# Reading mutations in a minibinder against a transposase domain

The starting design is an 87-residue minibinder whose two helices lie against its target, an IS116/IS110/IS902 transposase C-terminal domain-containing protein from a marine sediment metagenome.

Target sequence: MEEEINVIGRIATEGYDDFQRVRIASANRIRDIVRKTIEGIGFNEVEEKKGEKDYTKKYTDTQLFQKLEEVYKQGQISDREYKYMIRCKEIMKDSKALEKKYQKIMMDFISDQEIYIRFLSKIRGIGPILSANLIKAINNCAQYDTVSKLWAHCGQSVINGKAPQRKKGERISYNPKLRMFVWKISDSLLKQNKAYYRQIYDTEKEKQLNKTYNIGDLYDKYGKPYEEGDTQLKKGHAHNRALRKMRKIFLDHYWHASRELNHLPAEKNYVEGVLQHNHIITWKKAISREGSGS

Starting binder sequence: MDKYEELFRKINRLDAEIEDAFEKYMEERIKFYDSDDDDDDDEEFYTEFADEFWPKMFPMFKELGKLIKAYNEELDKEEEEEEEEEE

The binder's Ile18, Phe22 and Phe61 gather around target Trp183, while acidic side chains pair with nearby arginines and lysines. All structures here are computer-generated, and all binding effects are predicted from them rather than measured. Each variant is built on, and compared with, the best design so far, called the working design.

## D51E

Problem: Binder Asp51, in helix 2, touches target Ile24, hydrogen-bonds to Asn28 and forms a salt bridge with Lys57. What does lengthening it to glutamate do?

Solution: The predicted effect is positive, and D51E enters the working design. Glu51 keeps the Ile24 contact but trades the other partners for a salt bridge with target Arg31. The extra methylene probably lets the charge reach a better-placed partner.

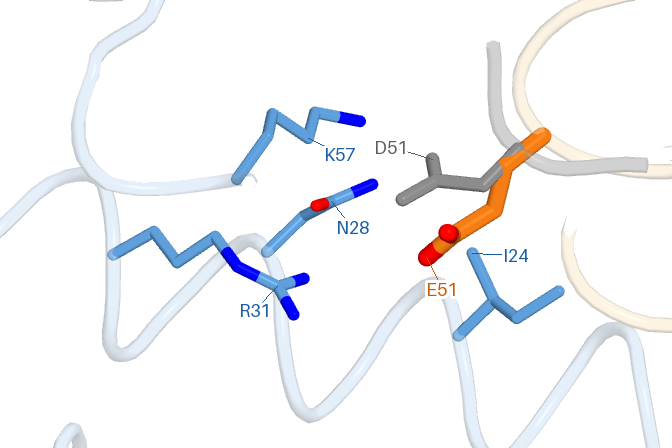
D51E is shown with target Ile24, Asn28, Arg31 and Lys57, the old side chain in gray, the new in orange and target residues in blue. Throughout, dashed lines are the polar contacts of just the one model drawn; the text goes by what most predictions agree on, which may be fewer bonds.

## D40L

Problem: Binder Asp40, in helix 2, only grazes target Gly125 and Gln192. How does leucine fare here?

Solution: The mutation is computed to be unfavorable. Leu40 rests against target Lys191, but a greasy side chain may be a poor exchange for an acid beside a positive charge.

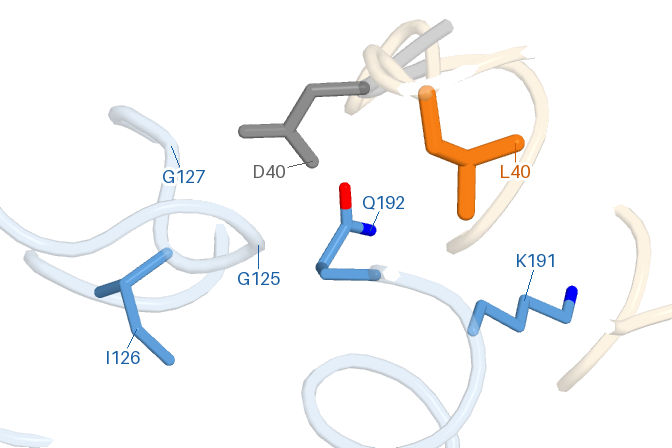
D40L is shown with target Gly125, Gly127, Lys191 and Gln192.

## E43L

Problem: Binder Glu43, in helix 2, pairs with target Lys100 but also sits near the like charge of Glu99. Does leucine help?

Solution: No, the predicted effect is negative. Leu43 leans on target Tyr16 and removes both the repulsion and the salt bridge. The attraction seems to be worth more than the relief and new contact together.

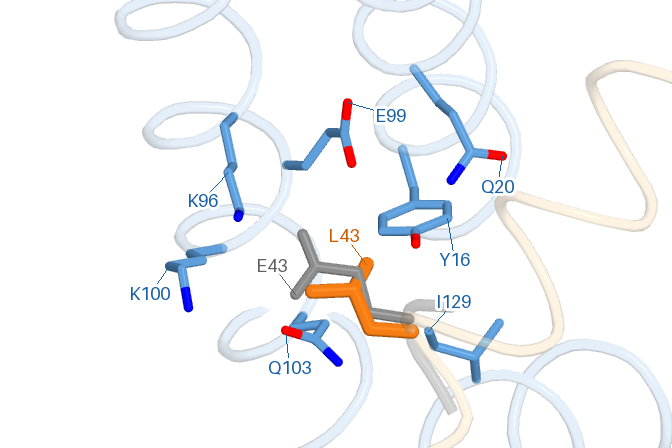
E43L is shown with target Tyr16, Glu99 and Lys100.

## E78V

Problem: Binder Glu78, late in helix 2, makes no lasting contact with the target. What follows from valine?

Solution: This variant is computed to be unfavorable. Val78 finds no partner either, so direct contacts offer no explanation. Lost negative charge or valine's weaker preference for helices could contribute.

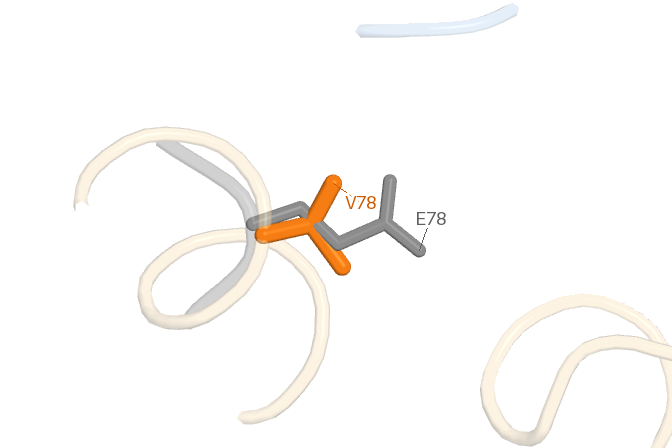
E78V is shown with the old binder overlaid on the new pose and no target residue near enough to draw.

## E82I

Problem: Binder Glu82, in the acidic tail of helix 2, also lacks a regular partner. What is expected of isoleucine?

Solution: The prediction is again negative. Ile82 stays out of steady contact, and the cause is unclear, though a hydrophobic group with nothing to cover it has little to offer.

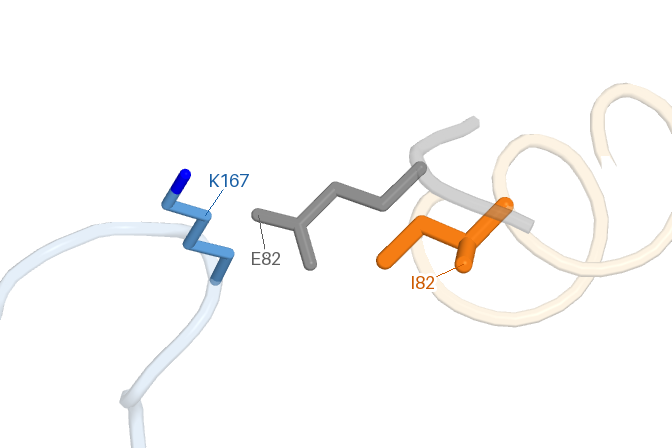
E82I is shown with target Lys167.

## E78Y

Problem: Binder Glu78 has no consistent target contact. How does a large aromatic residue do in its place?

Solution: Tyrosine is computed to be unfavorable, even though it reaches target Arg166. Both replacements at this position remove an acid near a basic target loop, which may be their shared drawback.

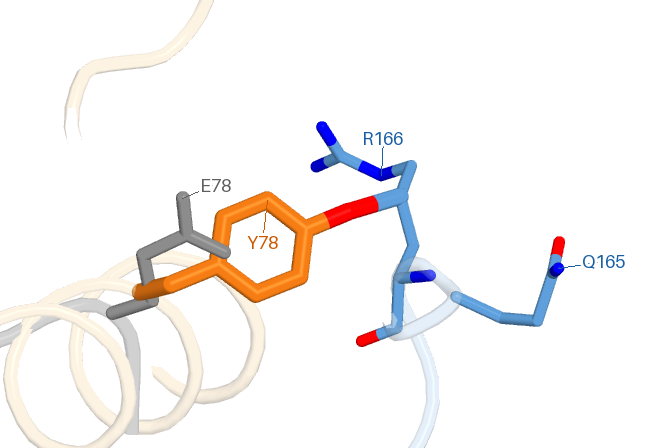
E78Y is shown with target Gln165 and Arg166, the old binder overlaid on the new pose.

## Y46L

Problem: Binder Tyr46, in helix 2, lies against target Tyr16, Ile129 and Asn133, and hydrogen-bonds to Asp17 and Asn133. What happens with leucine?

Solution: The predicted effect on binding is negative. Leu46 retains only the Ile129 contact. This spot apparently suits both the broad ring and the hydroxyl of tyrosine, and leucine supplies neither.

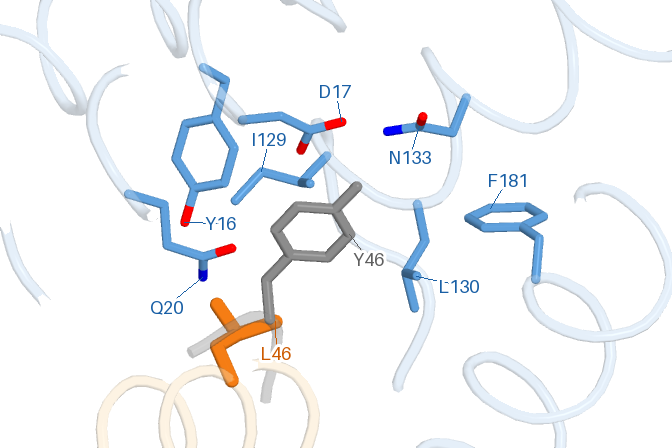
Y46L is shown with target Tyr16, Asp17, Ile129 and Asn133.

## E51M

Problem: Binder Glu51 touches target Ile24 and pairs with Arg31. Can methionine, similarly long but uncharged, stand in?

Solution: The swap is computed to be unfavorable. Met51 still meets Ile24, but the salt bridge is gone. Taken with D51E, this suggests that the position needs both reach and negative charge.

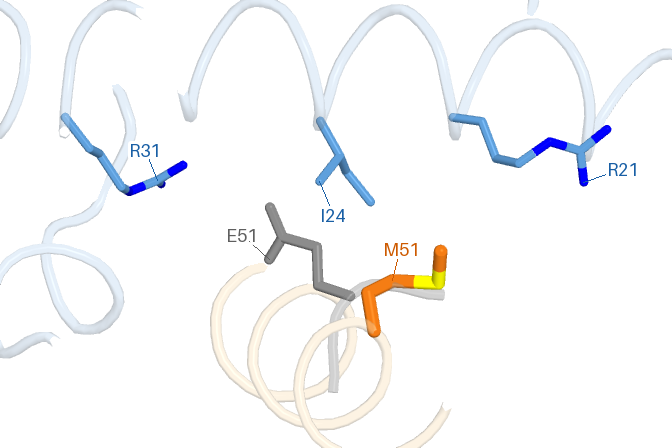
E51M is shown with target Arg21, Ile24 and Arg31.

## D15A

Problem: Binder Asp15, in helix 1, forms a salt bridge with target Arg179. What does trimming it to alanine do?

Solution: Its predicted effect is negative. Ala15 has no steady partner, and binder Glu19 also loses its bridge to target Arg244. The aspartate likely helps anchor this helix to the arginine-rich surface.

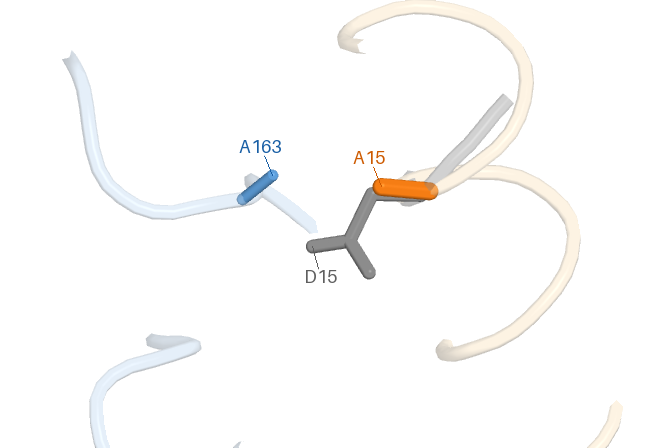
D15A is shown with target Ala163, the old binder overlaid on the new pose.

## E48F and L64Q

Problem: In binder helix 2, Glu48 sits near the like-charged target Asp187, and Leu64 touches target Tyr174. How do phenylalanine and glutamine, respectively, fare together?

Solution: The pair is computed to be unfavorable. Phe48 makes no lasting contact, while Gln64 stays against Tyr174 and adds a hydrogen bond to it. An unpartnered ring or a polar group in a hydrophobic spot could be costly, but neither mutation can be singled out.

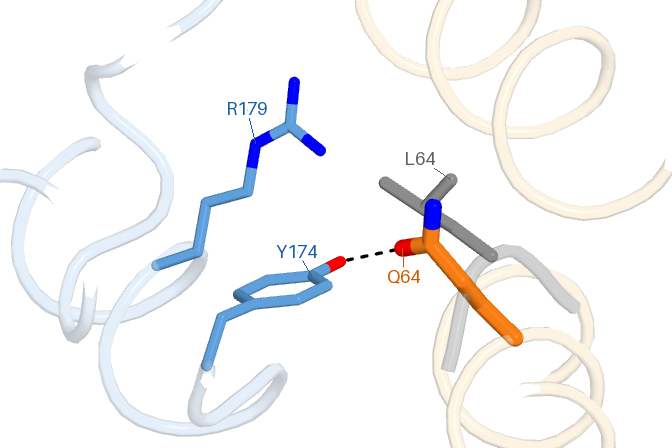
L64Q is shown with target Tyr174 and Arg179.

## I30M

Problem: Binder Ile30, in helix 1, rests on target Leu190. What comes of the longer, more flexible methionine?

Solution: The predicted effect is negative, although Met30 keeps Leu190 and also reaches target Tyr201 and His239. The new contacts do not explain the result; immobilizing a flexible side chain may cost more than they return.

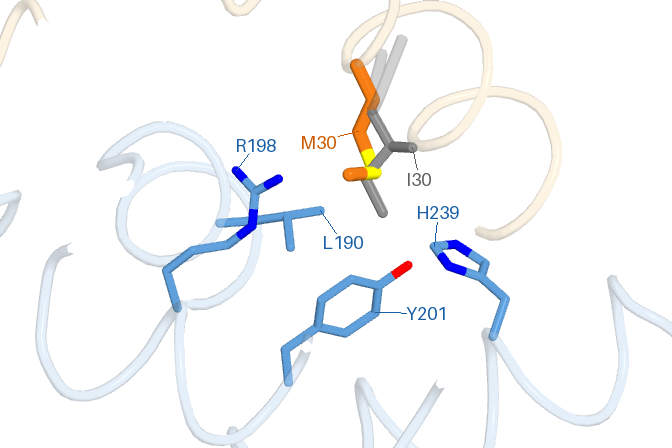
I30M is shown with target Leu190, Arg198, Tyr201 and His239.

## F8E

Problem: Binder Phe8, early in helix 1, begins against target Arg166, Lys167 and Lys168, but has no steady contact in the working design. What does glutamate do?

Solution: It is computed to be strongly favorable, and F8E is carried forward. Glu8 forms a salt bridge with target Arg166, and the binder shifts its pose. Binder Tyr25 now hydrogen-bonds to target Asp187 instead of Lys184, and binder Met26 meets target His239. An acid plausibly suits the basic loop better than an idle ring, though the repositioning may supply much of the gain.

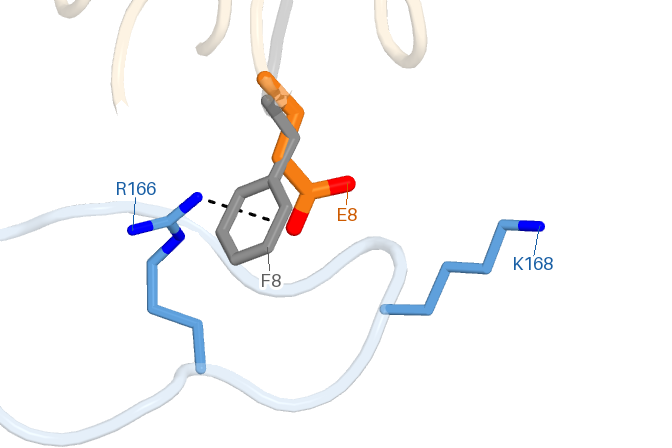
F8E is shown with target Arg166 and Lys168, the old binder overlaid on the new pose.

## P55L and F58G

Problem: In binder helix 2, Pro55 touches target Ile24, while Phe58 only brushes target Arg21 and Met180. What if they become leucine and glycine, respectively?

Solution: The predicted effect is positive, and both mutations join the working design. Leu55 contacts Arg21 as well as Ile24, Gly58 stays marginal at Met180, and binder Trp54 gains a hydrogen bond to target Asp187. Replacing proline may regularize the helix, and removing the ring may make room, but the credit belongs to the pair.

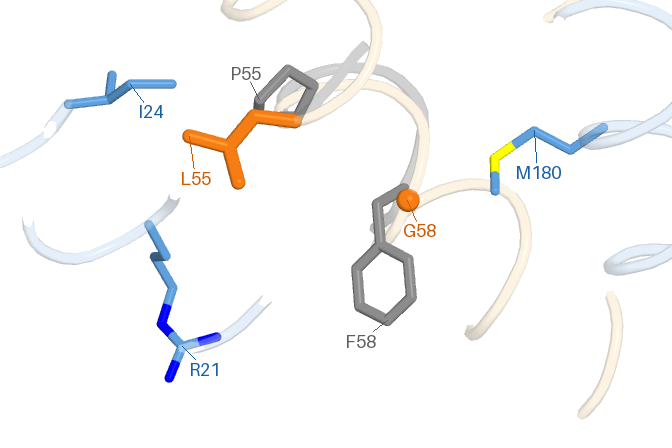
P55L and F58G are shown with target Arg21, Ile24 and Met180.

## I11V

Problem: Binder Ile11, in helix 1, sits against target Ile172. Does shortening it to valine matter?

Solution: The predicted effect is about neutral, and the working design keeps isoleucine. Val11 only skims Ile172, suggesting that close contact here contributes little.

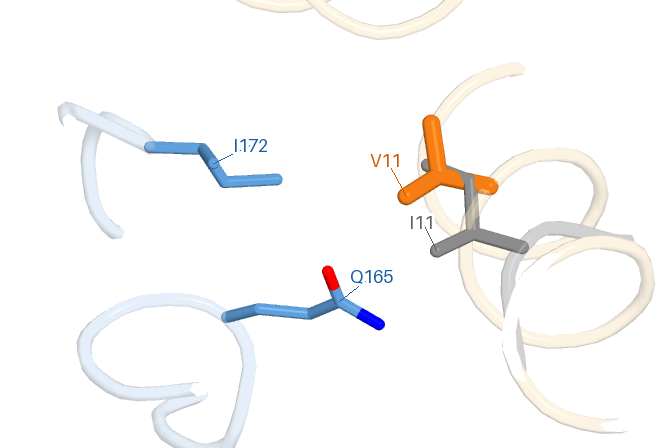
I11V is shown with target Gln165 and Ile172.

## E48M

Problem: Binder Glu48 now touches target Thr60 and Asp61, hydrogen-bonding to the Asp61 backbone despite their like charges. How does methionine compare?

Solution: The computed effect is essentially neutral, so glutamate stays. Met48 keeps only the Thr60 contact. Losing the hydrogen bond may offset relief from repulsion, and binder Glu44 now approaches Asp61, bringing a similar bond and a similar repulsion.

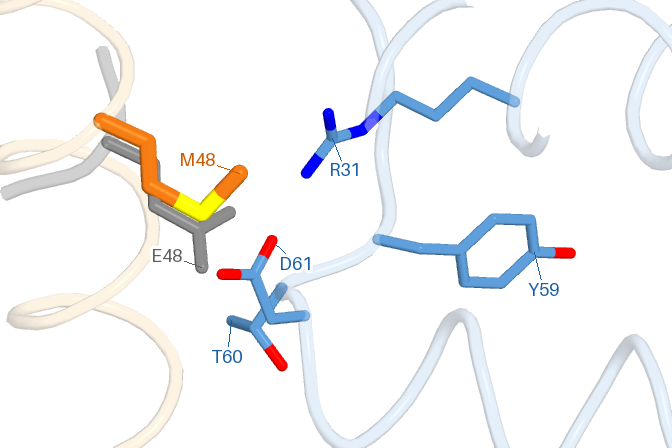
E48M is shown with target Tyr59, Thr60 and Asp61.

## What the predictions favor

The best design carries F8E, D51E, P55L and F58G. Its modelled interface is confident, and its predicted binding is far better than that of the starting design.

Final binder sequence: MDKYEELERKINRLDAEIEDAFEKYMEERIKFYDSDDDDDDDEEFYTEFAEEFWLKMGPMFKELGKLIKAYNEELDKEEEEEEEEEE

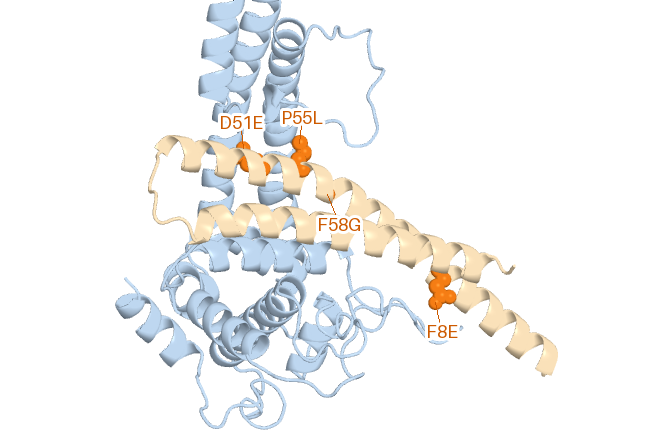
The final complex is shown with the target in pale blue, the binder in pale orange and side chains that differ from the start as orange spheres.

The predictions favor a hydrophobic center flanked by acids. In the final model, binder Ile18, Phe22, Trp54 and Phe61 surround target Trp183, while Leu64 and Ile68 cover target Pro176. Binder Tyr25, Arg29, Tyr33 and Trp54 offer polar groups to target Asp187. These roles rest mostly on the structures, without individual tests.

The mutations support an acid at binder position 15, facing target Arg179, and glutamate at positions 8 and 51. Partners can change: in the final model Glu51 pairs with target Arg23, and Glu8's bridge to Arg166 is no longer evident. Leu55 and Gly58 are favored together. Before the pose shifts, the predictions also prefer Ile30, Glu43 and Tyr46 to the alternatives tried, while afterward positions 11 and 48 tolerate valine and methionine, respectively.

The predictions argue against giving up salt bridges for hydrophobic contact, replacing the acids at binder positions 40, 78 and 82 with greasy or aromatic residues, and assuming that a side chain fits better merely because it touches more of the target.